The target is a cupin 2 conserved barrel domain protein from Terriglobus. Its site is mostly loops, comprising H94 to H101, G118, Q134, L136 and N157 to K160, with L115 on a strand.

The sequences below define the numbering.

Target: MQNRRDLLAALPALALFGPALAAAQEPASDTKTGPVGTTDGTARLAHNTIFRYSDMKVSRSANGESRAILSGTLPTGEGLEMHETMLLPGHAPHPPHQHMHSEMLLVRSGTLSWLVNGKQETAGPGDILFAASQELHGVNNIGTANAEYFVVAIGPNLKK

Starting minibinder, 74 residues: MSLDFFSKEMVRYILKKKLELKKNLPPEELKKELYEYAKEMYEDNEEKKEKFKKFFKENTIEEIEKKFEEYLKQ

The two are predicted to dock like this:
Amino acid sequence: MQNRRDLLAALPALALFGPALAAAQEPASDTKTGPVGTTDGTARLAHNTIFRYSDMKVSRSANGESRAILSGTLPTGEGLEMHETMLLPGHAPHPPHQHMHSEMLLVRSGTLSWLVNGKQETAGPGDILFAASQELHGVNNIGTANAEYFVVAIGPNLKK
Amino acid sequence: MSLDFFSKEMVRYILKKKLELKKNLPPEELKKELYEYAKEMYEDNEEKKEKFKKFFKENTIEEIEKKFEEYLKQ
């Protein structure tokens, strides 16, 4: 098993830890959890479907976790990417930044700060944080519990 | 001197990062780390990345700090 070239050679994680397939599933990136360069899902975005929670790959870092949900180009031409982030208290996923695509963060739990027009604003569950194209933005967990939110990104340049 | 490829807000973040990194790094290593940080702030604007790459290459860390501080006063 696993050795034409891949498959759990991970070094045996698979047979040992239960199902592991081992994907190199733990990239060691600790500051960037962006769209992850997972497989382009464009074909799946052309039809009704379910993105199953159990199929979503999780990347872990010192800042928390990123769970990849979907990525690709819509039949109408727009780029689209979605992931879920968990941030540990006191952490941010990366430095404040800007890019051509727009983003929104849909807050599920925790207390976040959001950079808006040079000021830090507080946000909590149910809030939606919007990052307009080319505007500097950044998020931090300023609470004492883990924060969780979805990220939806739409527009050009979703691949880096 | 014009630093319009950085907003003042970005300059403040870069200076804050410098303070976090300052201990025990040689000047060229500190400059490299700050350049990489600034590069992350511009995910997809290659023109601005080239401009600040030149800026970091042509200035020492002390010159960068002085120019940033002067820029913030404007």

All structures and binding effects here are computed predictions, not experimental findings. Residues belong to the binder unless marked as the target's.

## Mutant 1

Problem: The starting design is the first reference, meaning the best design so far, and has no reliable pose to read contacts from. What do Y13I in helix 1 and the loop edits Y42H and E43D do?

Solution: Computed binding goes up, and this mutant becomes the reference. I13 rests on target P96, and H42 grazes target Q98. D43 contacts target H97 and H99, pairs backbones with target Q98 and forms a salt bridge with target K159. No single edit can be credited.

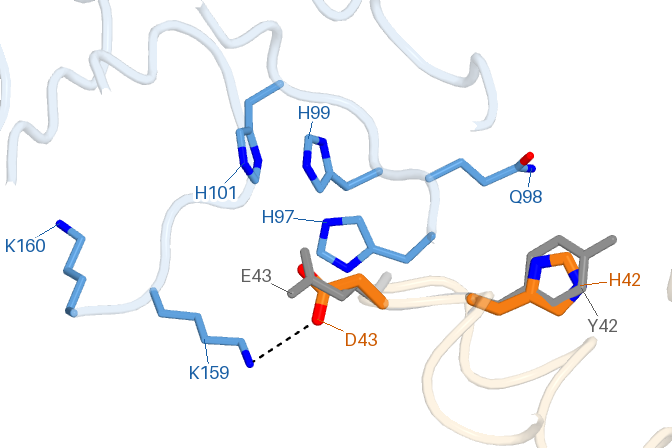
E43D and Y42H near target H97, Q98 and K159, with old side chains gray, new ones orange and target residues blue. These views use one predicted model apiece and draw its polar contacts as dashes; the discussion ignores those that don't recur across predictions.

## Mutant 2

Problem: E9, M41 and D44 hydrogen-bond to the target backbone at G118, Q98 and M100 respectively, while E40 touches target P95. How do E9L, E40L, M41L and D44M fare?

Solution: The mutant scores far below the reference, with no dependable pose. Leucine and methionine cannot replace carboxylate hydrogen bonds, which may be part of the cost.

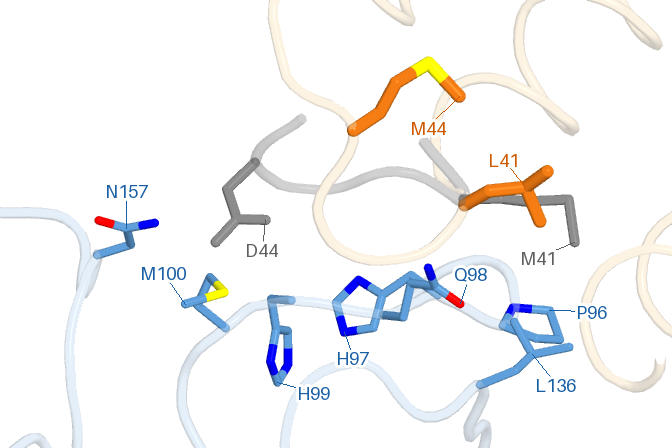
D44M and M41L beside target Q98, M100 and N157.

## Mutant 3

Problem: E9, in helix 1, lies against target G118 and L136 and bonds to the glycine's backbone. What does E9Y do alone?

Solution: The modelled interaction gets much weaker, and the binder's placement becomes uncertain. A bulky ring probably cannot reproduce glutamate's hydrogen bond.

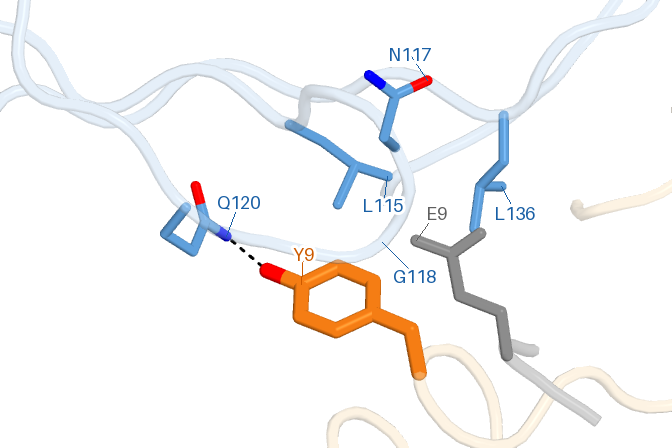
E9Y near target N117, G118 and L136.

## Mutant 4

Problem: F52, in helix 3, has no lasting contact with the target. What follows from F52I?

Solution: This is a far better predicted binder and the new reference. I52 also stays off the target, so contacts do not explain the gain. Altered packing within the binder is one possibility.

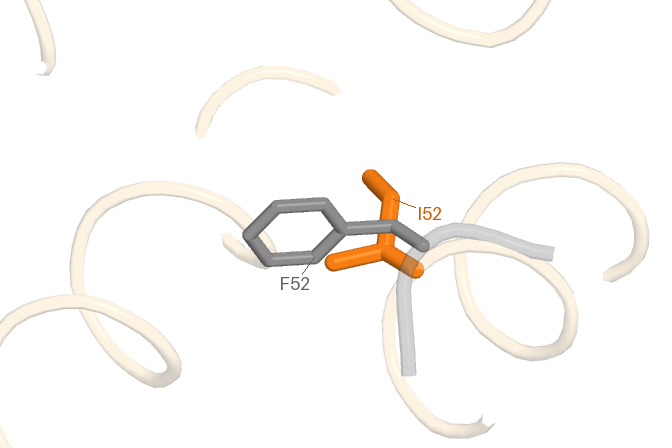
F52I, with no target residue close enough to show.

## Mutant 5

Problem: M10 touches target Q98 and L136, M41 and H42 meet target Q98, and D44 bonds to target M100 and N157. What happens with M10Q, M41Y, H42F and D44F?

Solution: Computed binding drops sharply, leaving no trustworthy pose. Three new rings may crowd the site, and phenylalanine lacks the hydrogen-bonding side chain of D44.

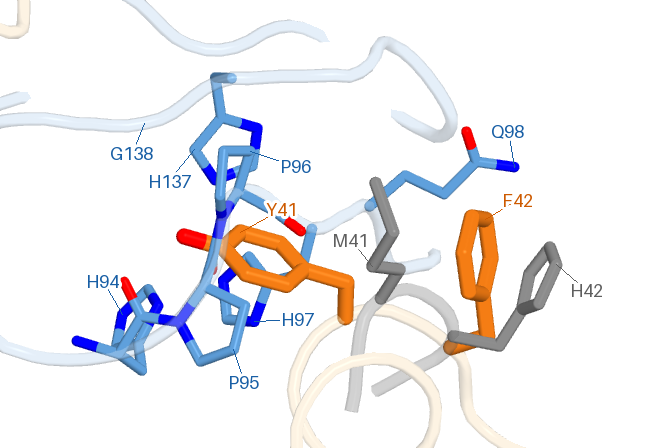
M41Y and H42F along target H94 to Q98.

## Mutant 6

Problem: M10 sits against target Q98 and L136, H42 brushes target Q98, and A38 in helix 2 has no regular target partner. How do M10A, A38V and H42F compare?

Solution: They make a much poorer predicted binder. F42 settles on target Q98 and I13 reaches target L136, but A10 hardly reaches that leucine and D43 loses target H99. Removing methionine's long side chain plausibly leaves a gap.

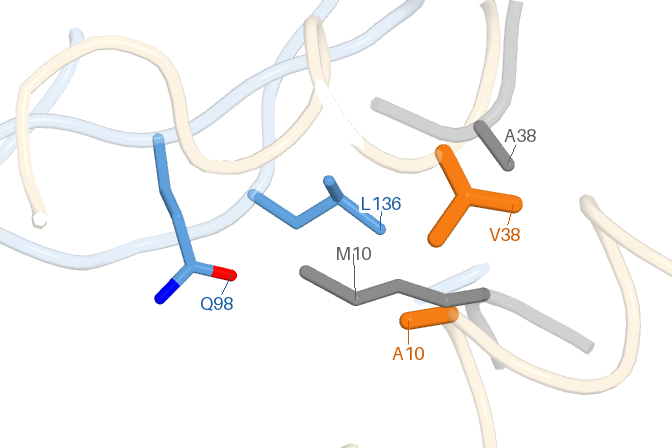
M10A and A38V with target Q98 and L136.

## Mutant 7

Problem: E9 and M10 share target L136, E40 touches target P95, and D44 bonds to target M100 and N157. What comes of E9F, M10Q, E40D and D44E?

Solution: The result falls far below the reference and cannot be placed reliably. A ring at position 9 is a suspect, given E9Y, though the other edits may contribute.

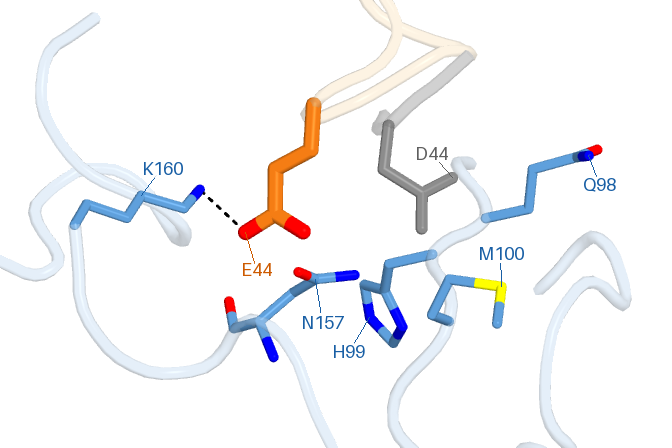
D44E near target H99, M100 and N157.

## Mutant 8

Problem: D43 lies along target H97 to H99 and pairs its charge with target K159. K18 and N24 in helix 1 and F68 in helix 4 make no consistent target contact. What do K18Y, N24S, D43Y and F68L do?

Solution: The modelled interaction gets stronger, and all four edits enter the reference. Y43 gives up the salt bridge but keeps the other contacts, adds target H101 and K160, and hydrogen-bonds to the backbone of target K159. A broad ring probably suits this histidine-rich patch, although the other three edits, still off the interface, could matter too.

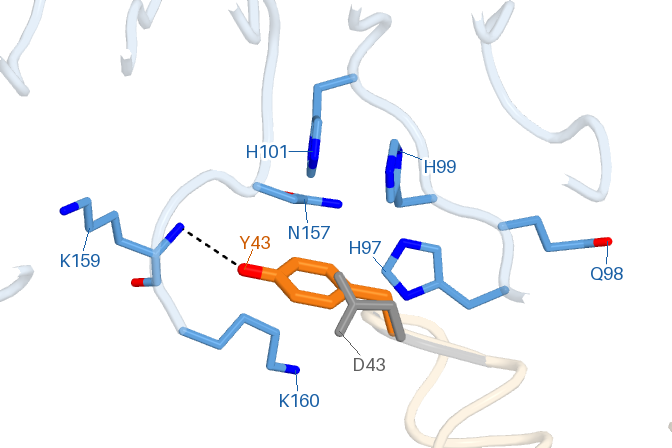
D43Y among target H97, H99, H101, K159 and K160.

## Mutant 9

Problem: In the loop, D44 touches target H99 and bonds to target N157 and the backbone of target M100. What does the extra methylene of D44E do?

Solution: Computed binding goes down. Yet E44 keeps both bonds, and Y43 gains one to the backbone of target L158. The contacts do not account for the loss, though the longer side chain may fit less comfortably.

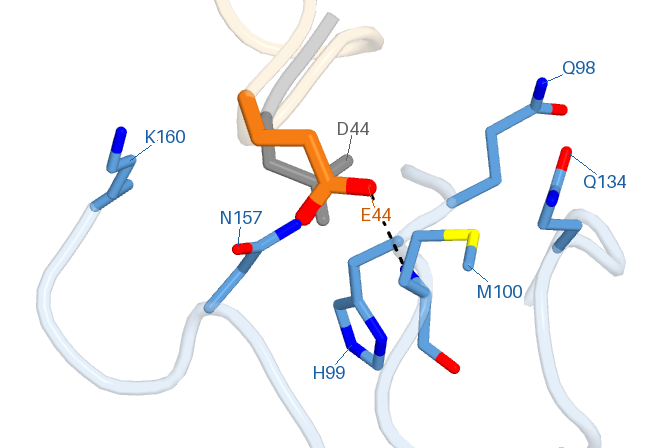
D44E beside target H99, M100 and N157.

## Mutant 10

Problem: T60 occupies a loop with no steady partner on the target. How does T60S fare?

Solution: It scores about level with the reference and is not kept. S60 likewise stays clear of the target, so the missing methyl group seems unimportant.

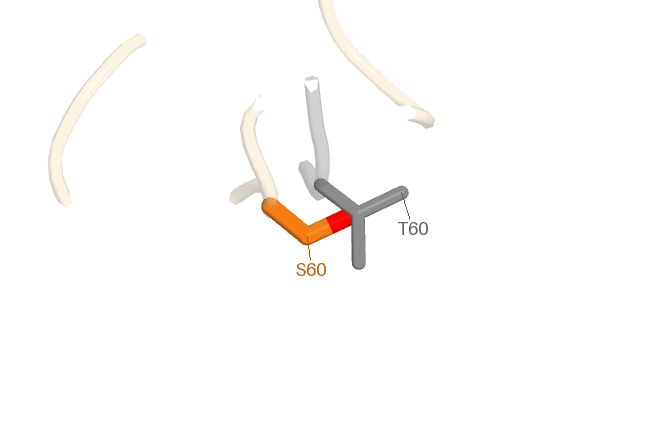
T60S, with no target residue in range.

## Mutant 11

Problem: E40 touches target P95, H42 skims target Q98, and Y43 spans target H97, H99, H101, K159 and K160. What about E40Q, H42F and Y43S?

Solution: This is a poorer predicted binder. Q40 retains target P95 and F42 leans on target Q98, but S43 reaches only target H97 and Q98. The lost ring surface is a likely cause.

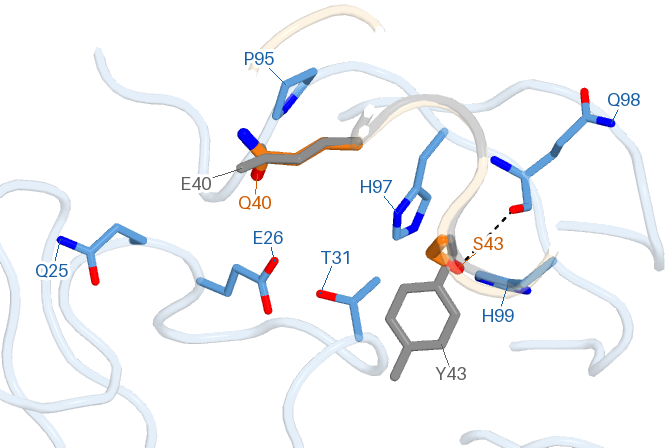
Y43S and E40Q near target P95, H97 and Q98.

## Mutant 12

Problem: E9 bonds to target G118, I13 and E40 touch target P96 and P95 respectively, and E46 in helix 3 grazes target K160. How do E9Y, I13V, E40Q and E46A fare?

Solution: The modelled interaction weakens greatly. Both proline contacts survive and A46 is out of reach, while Y9 lies on target N117 and G118 without the hydrogen bond. As with E9Y alone, that loss probably matters.

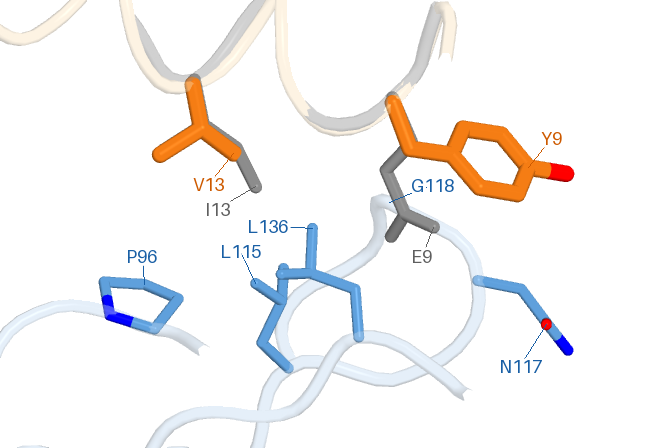
E9Y and I13V near target P96, N117 and G118.

## Mutant 13

Problem: M10 contacts target Q98 and L136, Y37 in helix 2 rests on target P95, Y43 covers the target's histidine patch, and E46 brushes target K160. What follows from M10A, Y37W, Y43E and E46D?

Solution: Computed binding falls steeply. W37 adds target P96 and I13 adds target L136, but A10 makes little contact, D46 makes none that lasts, and E43 holds only target H97 and H99. Losses at positions 10 and 43 may outweigh the additions.

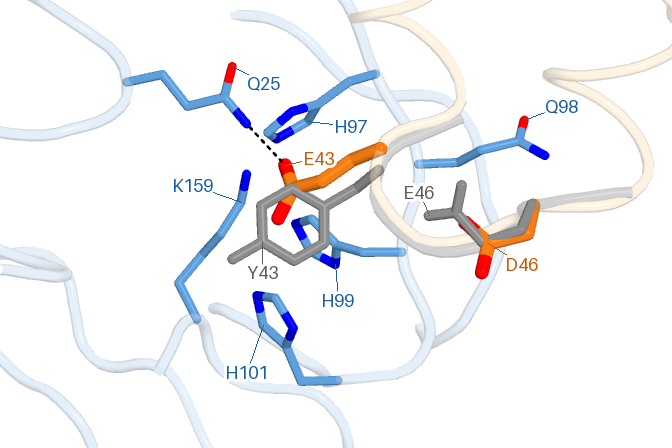
Y43E and E46D near target H97, H99 and K159.

## Mutant 14

Problem: M41, in helix 2, meets target Q98 through a backbone-to-backbone hydrogen bond. What does M41Y change?

Solution: The mutant scores below the reference. Y41 keeps the bond and reaches target L136, Y37 gains target P96, and E40 gains target H94 and H97, while I13 loses target P96. The ring may disturb the fit even as it adds contacts.

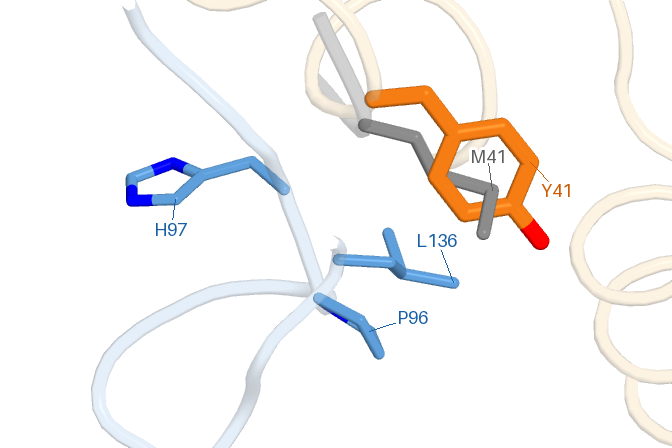
M41Y with target P96, H97 and L136.

## Mutant 15

Problem: Y37 touches target P95, H42 grazes target Q98, and Y43 bridges the target's histidines and terminal lysines. What happens with Y37V, H42L and Y43I?

Solution: A far poorer predicted binder results, with no settled pose. Branched aliphatic side chains may be poor substitutes for flat, partly polar rings here.

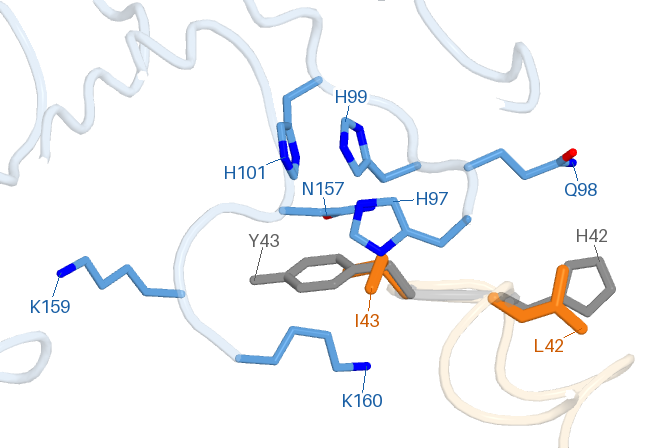
Y43I and H42L near target H97, Q98 and H101.

## Mutant 16

Problem: D44 lies against target H99 and hydrogen-bonds to target M100 and N157. What does D44M do alone?

Solution: The modelled interaction gets much weaker. M44 loses both bonds and lies against target K159 and K160 instead. Nonpolar contact apparently cannot replace the carboxylate's anchoring.

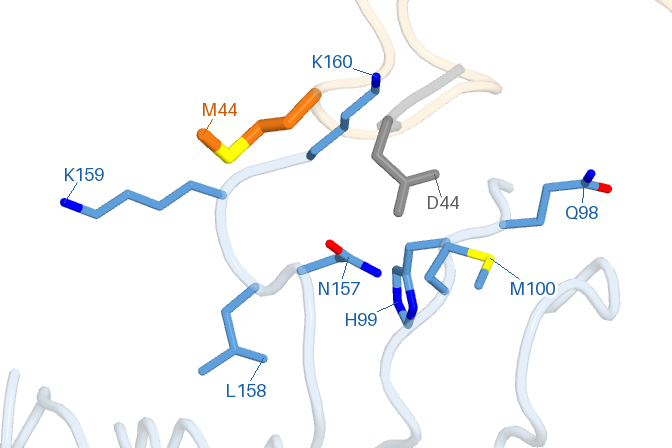
D44M with target M100, N157, K159 and K160.

## Mutant 17

Problem: E9 bonds to target G118, Y37 touches target P95, H42 skims target Q98, and Y43 covers the target's histidines. How do E9F, Y37K, H42Q and Y43Q compare?

Solution: They score far below the reference, and no reliable pose emerges. Removing the glutamate and both tyrosines probably loosens several footholds at once.

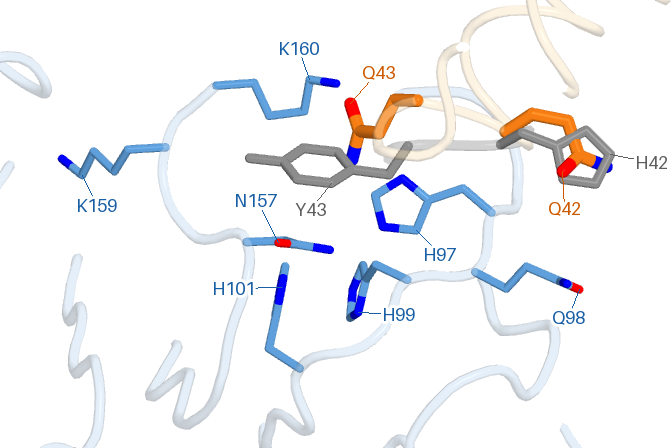
Y43Q and H42Q beside target H97, Q98 and H99.

## Mutant 18

Problem: E9 bonds to the target backbone at G118 and Y43 does so at Q98 and K159. Y37 meets target P95, and E46 brushes target K160. What do E9D, Y37L, Y43F and E46L do?

Solution: Computed binding goes down a long way. L37 keeps target P95, L46 has no partner, and F43 keeps the ring contacts, but the bonds to target G118 and K159 vanish. Aspartate seems too short, and phenylalanine lacks the hydroxyl.

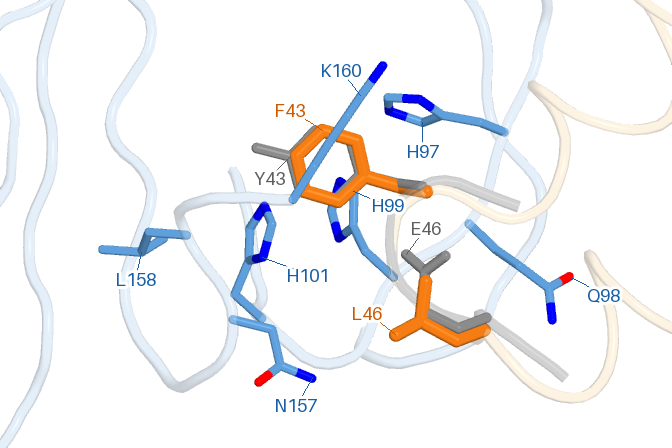
Y43F and E46L near target H99, H101 and K160.

## Mutant 19

Problem: K17 in helix 1 has no steady target contact, Y43 spans the target's histidines and lysines, and D44 bonds to target M100 and N157. What comes of K17E, Y43D and D44F?

Solution: The mutant is a much poorer predicted binder, and its pose shifts. E17 forms a salt bridge with target R4, D43 holds only target H97 to H99, and F44 touches target H101 and N157 to K159 without hydrogen bonds. The new charge pair apparently cannot offset the loop's losses.

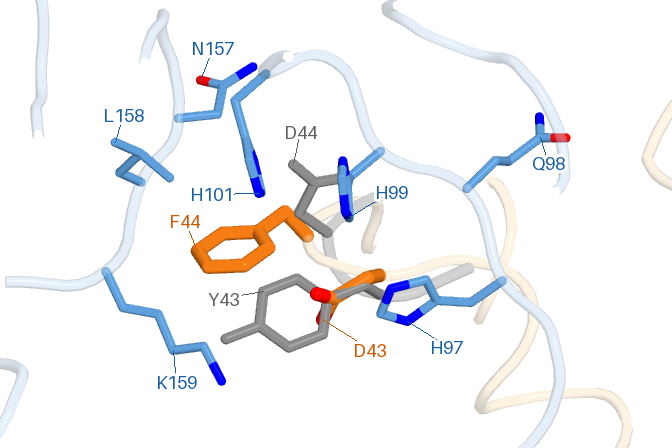
Y43D and D44F near target H99, H101 and N157.

## What the target wants

Mutant 8 is the best design overall and scores far above the start, with a confidently predicted interface. It carries Y13I, K18Y, N24S, Y42H, E43Y, F52I and F68L.

Final sequence: MSLDFFSKEMVRIILKKYLELKKSLPPEELKKELYEYAKEMHYDNEEKKEKIKKFFKENTIEEIEKKLEEYLKQ

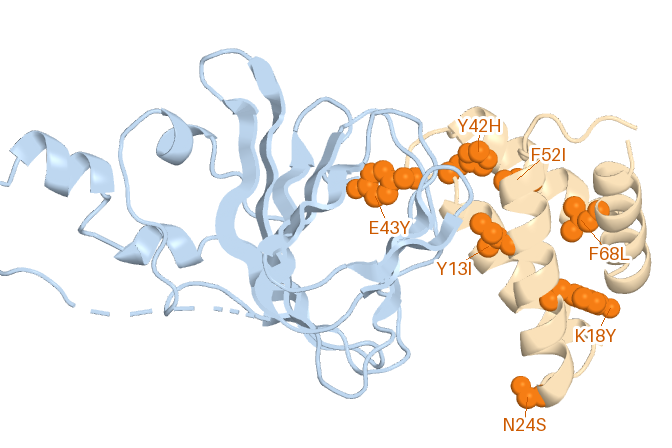
The final complex, with the target pale blue, the binder pale orange and side chains that differ from the start as orange spheres.

The predictions favor a binder that pairs its backbone with target Q98 through positions 41 and 43. Tyrosine at 43 offers a ring for the target's histidines and a hydroxyl for the backbone of target K159, though it is never tested alone. Single edits support two acidic anchors: a short aspartate at 44 for target M100 and N157, and glutamate at 9 for target G118.

Around these, the favored design sets M10 against target Q98 and L136, I13 against target P96, and Y37 and E40 against target P95, with evidence only from combined edits. Away from the interface, isoleucine is strongly preferred to phenylalanine at 52.

The predictions argue against rings at 9, tyrosine at 41, longer or nonpolar side chains at 44 and, less certainly, small ones at 10 or 43. Extra contacts alone do not ensure stronger predicted binding.